Q: A tyrosine sits in a loop beside helices on this target, protein-L-isoaspartate carboxylmethyltransferase from Microbacterium. What suits a 72-residue minibinder to that surface?

The target sequence is: MPVRKLLDRQTLAQWLDEFLARGYLTGSEIRVLDQEDDQDPDTGLIVVDLSRANTISYLQPITGGEGTWKVTMEPREAVIELGAADLVNLGHEVTVLGSLLCFLESKSRILLAQAR

The starting binder is: SKYVRVEVTLDGEVFIREVSVEDLKKMKKDGVDVELFLHSLAMMIEMNYMMEHKKADTDIEHELKIEEVDEQ

Modelled complex:
């Protein structure tokens, strides 16, 4: 049973609230997208605006990945140029994404186990 | 001297990183978001702990404390 079929928007919002309740500063806005059932199964469920990189990114479960998630970073319209400090600040935002993916994977594996 | 202490407790084990206030001021002057930097250190400690112990995020009890400390 794929994670996307078991996971509704309300549950995902509760997961995100749980992650954010740890009190970490994230550096970017993280939002759950509103998805209808039977929509394109290859769409993002969470959007993160990496404004320092002028890059829209979104997160979704990997089809057939047994609870793993991926981040998709959309193509930019223009080249970005970052100095050292800006690059460090972006690095923190990417670290938050990595932590969020680890968290989502863990929650997804519990969800899958419960469905069995 | 004054430091900022990042203390992460994972399954009861305490991990500490300290960064001098002077270094943070230099970073801030250069445009680094130092509050985000300090939280990033904590997240990296957690992710490293998960990889080393082969534990899922939800298998770990997390606690974070960030505070300024004085060496007097």
């Amino acid at each position: 049973m794929p994670v996307r079929k078991l996971l509704d928007r309300q549950t995902l919002a509760q997961w995100l609230d749980e992650f954010l309740a740890r009190g970490y500063l994230t550096g970017s806005e993280i939002r759950v997208l509103d998805q209808e059932d039977d929509q394109d199964p290859d769409t993002g469920l969470i959007v993160v605006d990496l404004s320092r990189a002028n890059t829209i990114s979104y997160l979704q479960p990997i089809t057939g990945g047994e609870g793993t998630w991926k981040v998709t970073m959309e193509p930019r319209e223009a080249v970005i140029e970052l100095g050292a400090a800006d690059l460090v600040n972006l690095g923190h935002e990417v670290t938050v994404l990595g932590s969020l993916l680890c968290f989502l994977e863990s929650k997804s594996r519990i969800l899958l186990a419960q469905a069995r | 001297s004054k430091y900022v202490r990042v203390e992460v407790t994972l399954d009861g084990e305490v991990f500490i990183r300290e960064v001098s206030v002077e270094d943070l001021k230099k970073m801030k002057k250069d445009g680094v978001d130092v509050e985000l930097f300090l939280h990033s250190l904590a997240m990296m400690i957690e992710m490293n702990y998960m990889m080393e112990h082969k534990k899922a995020d939800t298998d770990i009890e997390h606690e974070l404390k960030i505070e300024e400390v004085d060496e007097q």

A: The answers come from modelled complexes, so structures and binding outcomes alike are predictions, not measurements. The starting binder has no reliable pose, so its residues have no assignable contacts.

Q: Is E46Y, in the binder's second helix, tolerated without loss of affinity?

A: Yes, predicted affinity is about unchanged. Y46 only grazes target R22 and Y24, and the mutation is not kept.

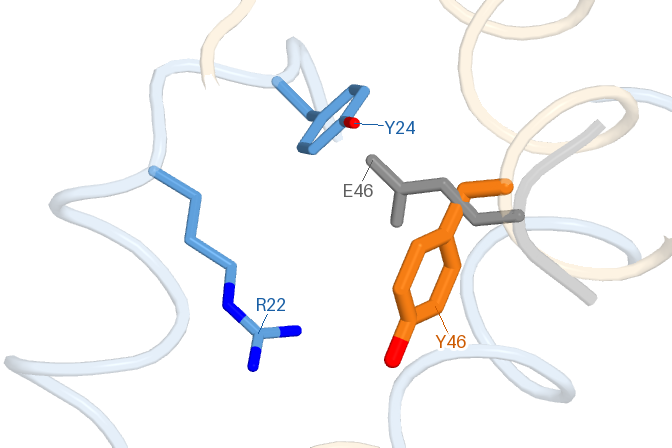
E46Y beside target R22 and Y24, with the old side chain gray, the new one orange and target residues blue. These views use one predicted model apiece and draw its polar contacts as dashes; the discussion ignores those that don't recur across predictions.

Q: Does the E35L candidate, altered in the same helix, hold onto the target as well as the start?

A: About as well, by prediction. Trading the acid for leucine leaves the pose unsettled, and E35 stays.

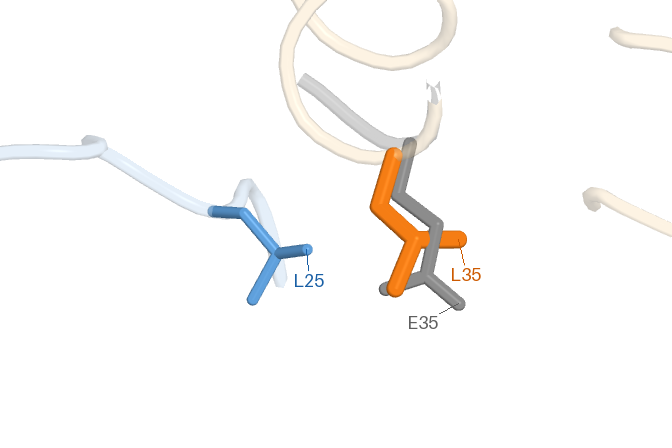
E35L with target L25.

Q: Any binding penalty from S40Y, also in that helix?

A: None is predicted, and no bonus either. Y40 rests against target H92 and T95, but those contacts bring no evident gain, so S40 stays.

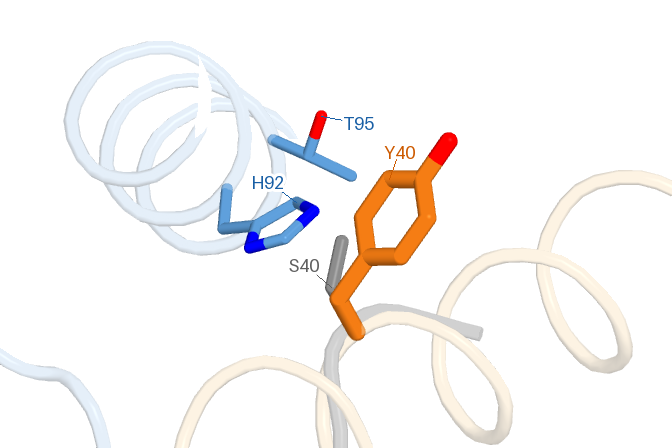
S40Y with target H92 and T95.

Q: Suppose H39Y were present next door. Would this become a poorer binder?

A: No, it is modelled as about equal. There is still no dependable pose to interpret, and the start remains the best design so far.

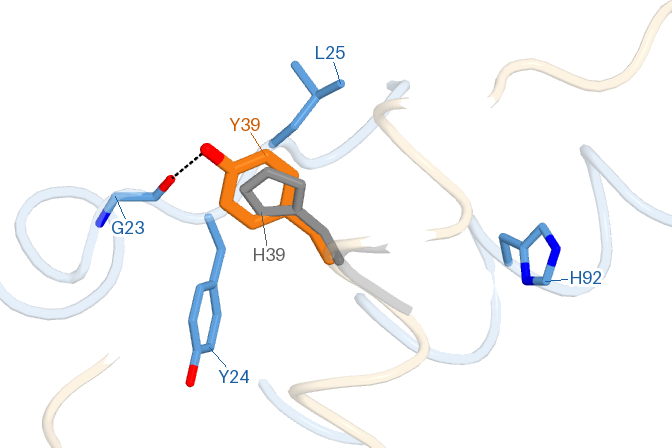
H39Y with target G23, Y24, L25 and H92.

Q: Does L36Y, a helical turn earlier, favour binding or disfavour it?

A: It favours predicted binding and is carried forward. Y36 lies against target L25, G27 and H92. Its broad aromatic ring plausibly bridges the target's loop and helix better than leucine can.

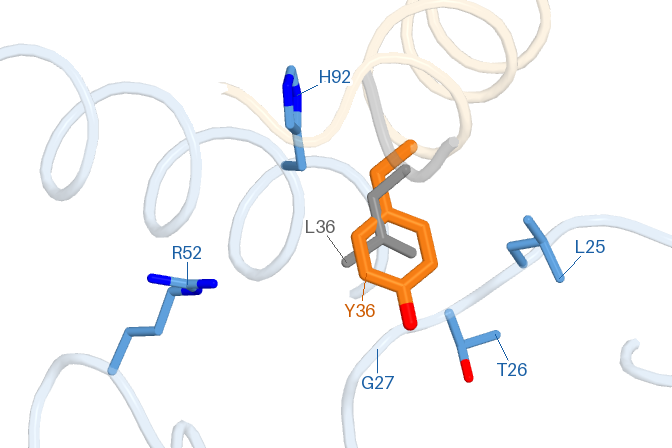
L36Y with target L25, G27 and H92.

Q: In that design, binder H62 on the third strand contacts target R22 and Y24, hydrogen bonding to the latter. Is H62L tolerated?

A: Yes, and predicted affinity even improves greatly. L62 keeps both neighbours without the hydrogen bond, while binder M50 loses contact with target F103. A compact nonpolar side chain may better suit the tyrosine ring and the arginine's hydrocarbon stem. L36Y with H62L is now the best design so far.

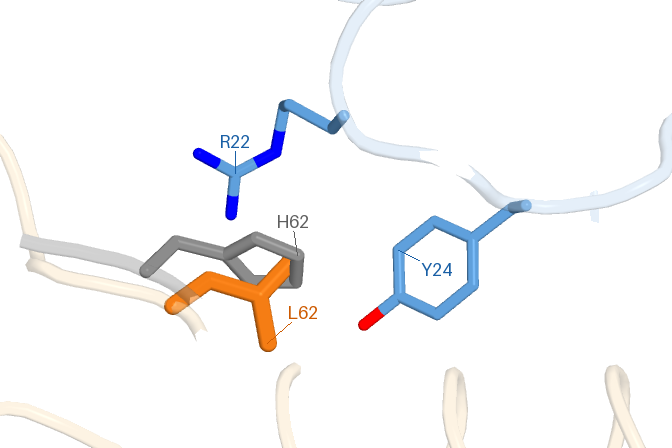
H62L with target R22 and Y24.

Q: Binder E46 now forms a salt bridge with target R22, and both touches and hydrogen bonds to target Y24. Does the E46K candidate hold on as well?

A: No, it is predicted to hold on far less well, and the pose becomes uncertain. Lysine probably replaces attraction to the arginine with repulsion. The neutral E46Y result came from a design with no settled pose to lose.

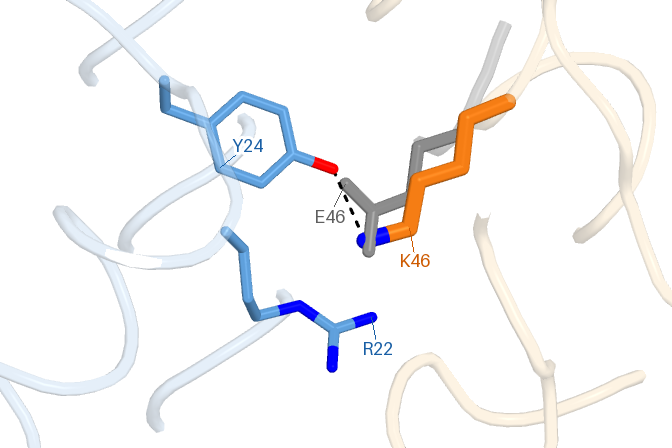
E46K with target R22 and Y24.

Q: Binder M51, in the second helix, makes no consistent target contact. Any penalty from M51H?

A: Yes, a large predicted one. H51 has no consistent contact either, and binder D59 is no longer near the like charge of target E18. These contacts do not explain the loss.

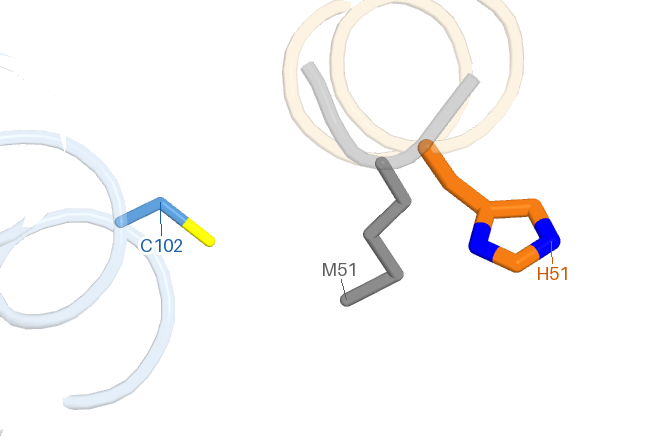
M51H with target C102.

Q: Binder D30, in the first helix, just brushes target A85. Would D30N make a poorer binder?

A: Yes, a far poorer one in the model. N30 still brushes A85, while binder Y36 and S40 gain packing against target T26 and H92, respectively. A negative charge is gone, but the contacts offer no clear cause.

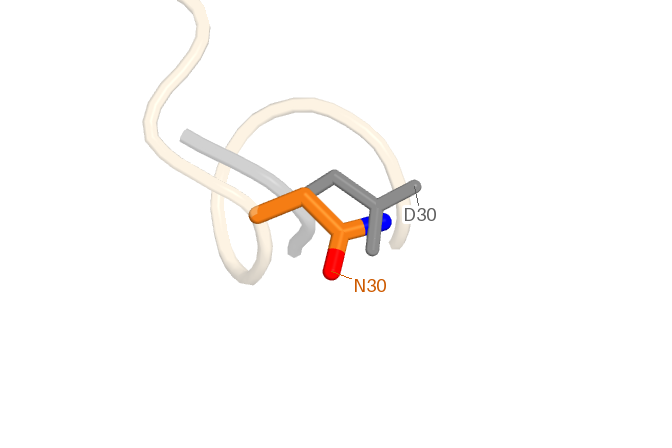
D30N, with no target residue close enough to be drawn.

Q: Binder I60, in a loop, only skims target R22. Does I60F favour binding or disfavour it?

A: It strongly disfavours predicted binding. F60 settles against target R22 and Y24, and some contacts appear elsewhere, but binder D59 loses its salt bridge to target K107 and binder M50 leaves target C102. Accommodating the ring may shift the binder at the expense of those interactions.

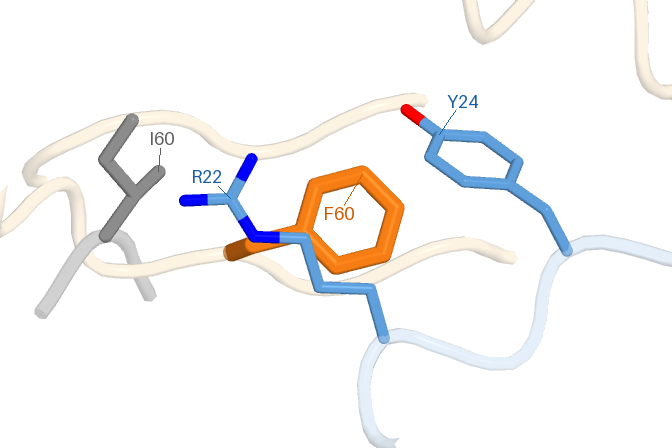
I60F with target R22 and Y24, the old binder laid onto the new pose.

Q: Binder Y36 contacts target L25, G27 and H92, with a backbone hydrogen bond to H92. Is Y36H tolerated without loss of affinity?

A: No, predicted affinity drops. H36 keeps the hydrogen bond and the contacts with L25 and H92, but misses G27. The smaller, more polar ring probably covers this patch less well.

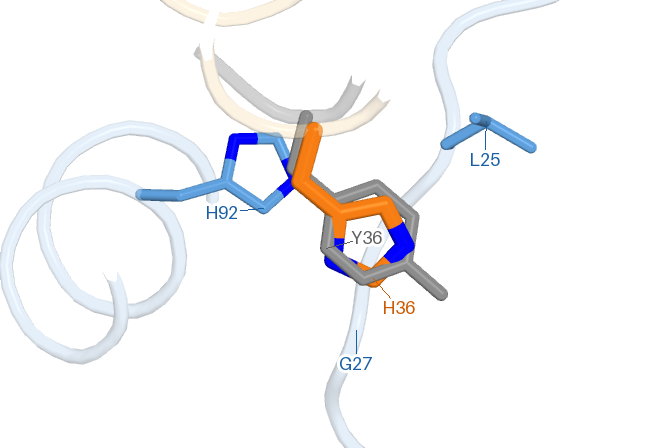
Y36H with target L25, G27 and H92.

Q: If that same tyrosine reverts through Y36L, does the candidate hold on as well as the best design so far?

A: No, far less well by prediction, although L36 reaches the same target residues. Binder S40 trades its hydrogen bond to target H92 for a backbone one and packing, and binder M47 and M50 lose target C102. The ring may help seat the whole helix, and Y36 stays.

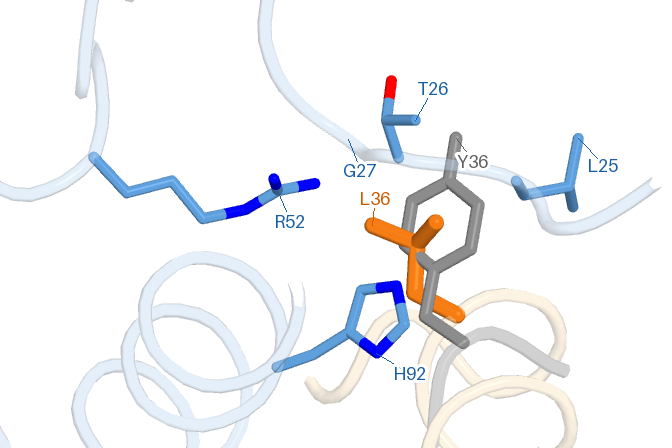
Y36L with target L25, G27 and H92.

Q: Binder T58, in a loop, makes only glancing contact with target I110. Any penalty from T58S?

A: None; it is a predicted bonus. S58 still only grazes I110, while binder K54 gains contact with target R109. Removing a methyl group might let the loop settle differently, though the local contacts show no reason. T58S joins L36Y and H62L in the best design so far.

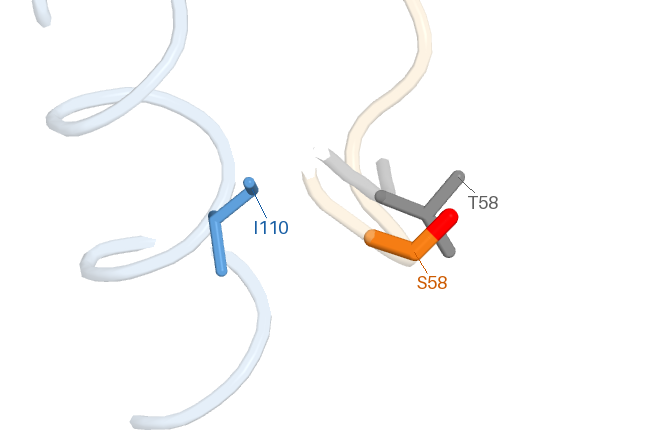
T58S with target I110.

Q: With S58 in place, binder Y36 still meets target L25, G27 and H92. Suppose Y36L were present here. Would the binder be poorer?

A: Yes, far poorer again in the model. L36 touches those residues and target T26, but loses the backbone hydrogen bond to H92. Binder S40 loses its hydrogen bond to H92 and its contact with target T95, and binder A42 leaves target Y24. This again suggests that tyrosine positions the helix.

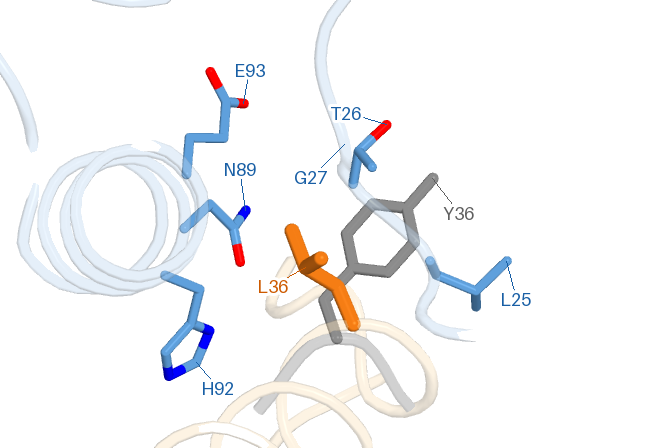
Y36L in the S58 design, with target L25, T26, G27 and H92.

Q: Binder L62 rests against target R22 and Y24. Does L62Y favour binding or disfavour it?

A: It greatly disfavours computed binding, leaving no trustworthy pose. Since leucine also beats histidine, this spot seems to prefer a moderate aliphatic side chain to a ring bearing polar atoms.

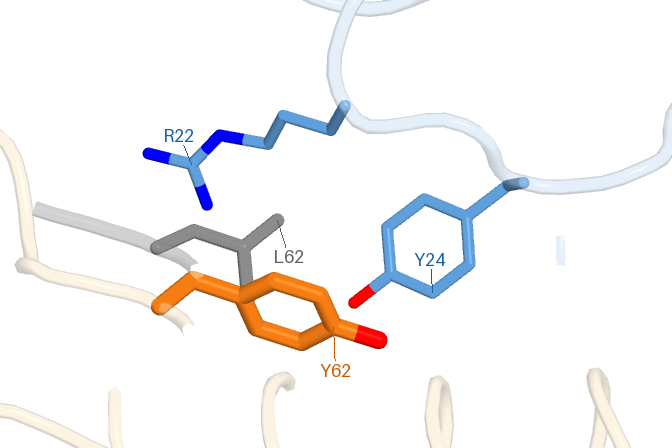
L62Y with target R22 and Y24.

Q: Binder A42, in the second helix, also touches target Y24. Is A42T tolerated without loss of affinity?

A: No, predicted affinity falls sharply, and the binder has no reliable placement. Threonine's branched side chain may be too bulky for such a close approach to the tyrosine.

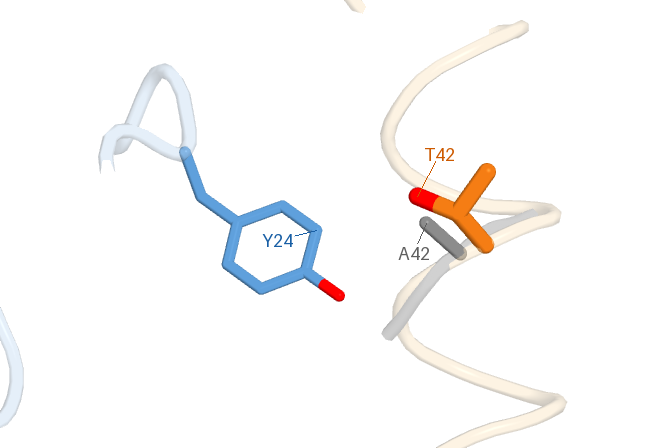
A42T with target Y24.

Q: Binder H39 contacts target Y24 and L25 and hydrogen bonds to the L25 backbone. Does the H39L candidate hold on as well as before?

A: No, it is expected to hold on far less well, with no settled pose. Leucine's side chain cannot make that hydrogen bond, which probably helps secure the target loop. H39Y appeared neutral, but on a starting design where no such bond was established.

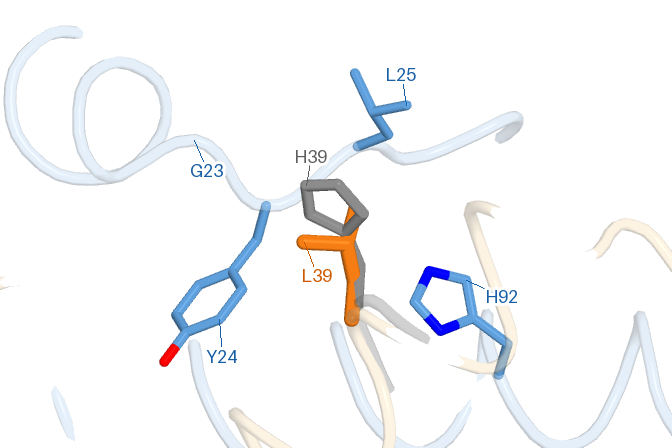
H39L with target G23, Y24, L25 and H92.

Q: Which design comes out best overall?

A: The one carrying L36Y, T58S and H62L. It is predicted to bind far better than the start, with a confidently modelled interface.

Its sequence is: SKYVRVEVTLDGEVFIREVSVEDLKKMKKDGVDVEYFLHSLAMMIEMNYMMEHKKADSDIELELKIEEVDEQ

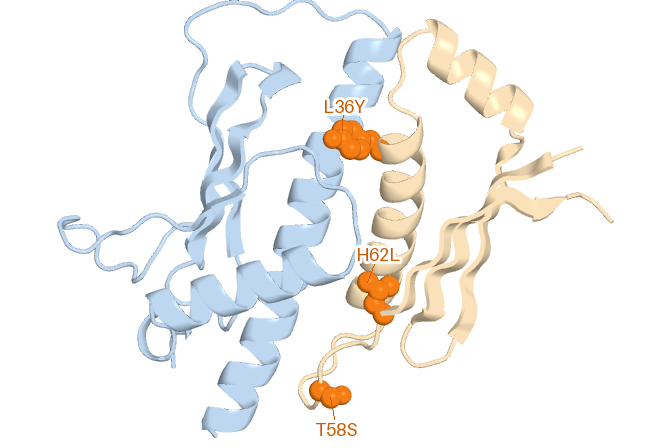
The whole final complex, with the target pale blue, the binder pale orange and the side chains changed by L36Y, T58S and H62L as orange spheres.

Q: What does this target want from a binder?

A: The predictions favour a close fit around target Y24, the loop tyrosine. On the binder, that means a small A42, an aliphatic L62, a hydrogen-bonding H39 and an acidic E46 that also pairs with target R22. They also favour tyrosine at binder position 36, spanning target L25, G27 and H92, and serine over threonine at binder position 58.

Binder M43, M47 and M50 extend the modelled packing along the target helix from T95 to F103, and binder D59 pairs with target K107, though no mutation tests these directly.

The predictions argue against a positive charge at binder position 46, threonine at 42, leucine at 39, leucine or histidine at 36, and aromatic rings at 60 or 62. They also favour leaving binder D30 and M51 alone: having little contact with the target does not make a residue safe to change.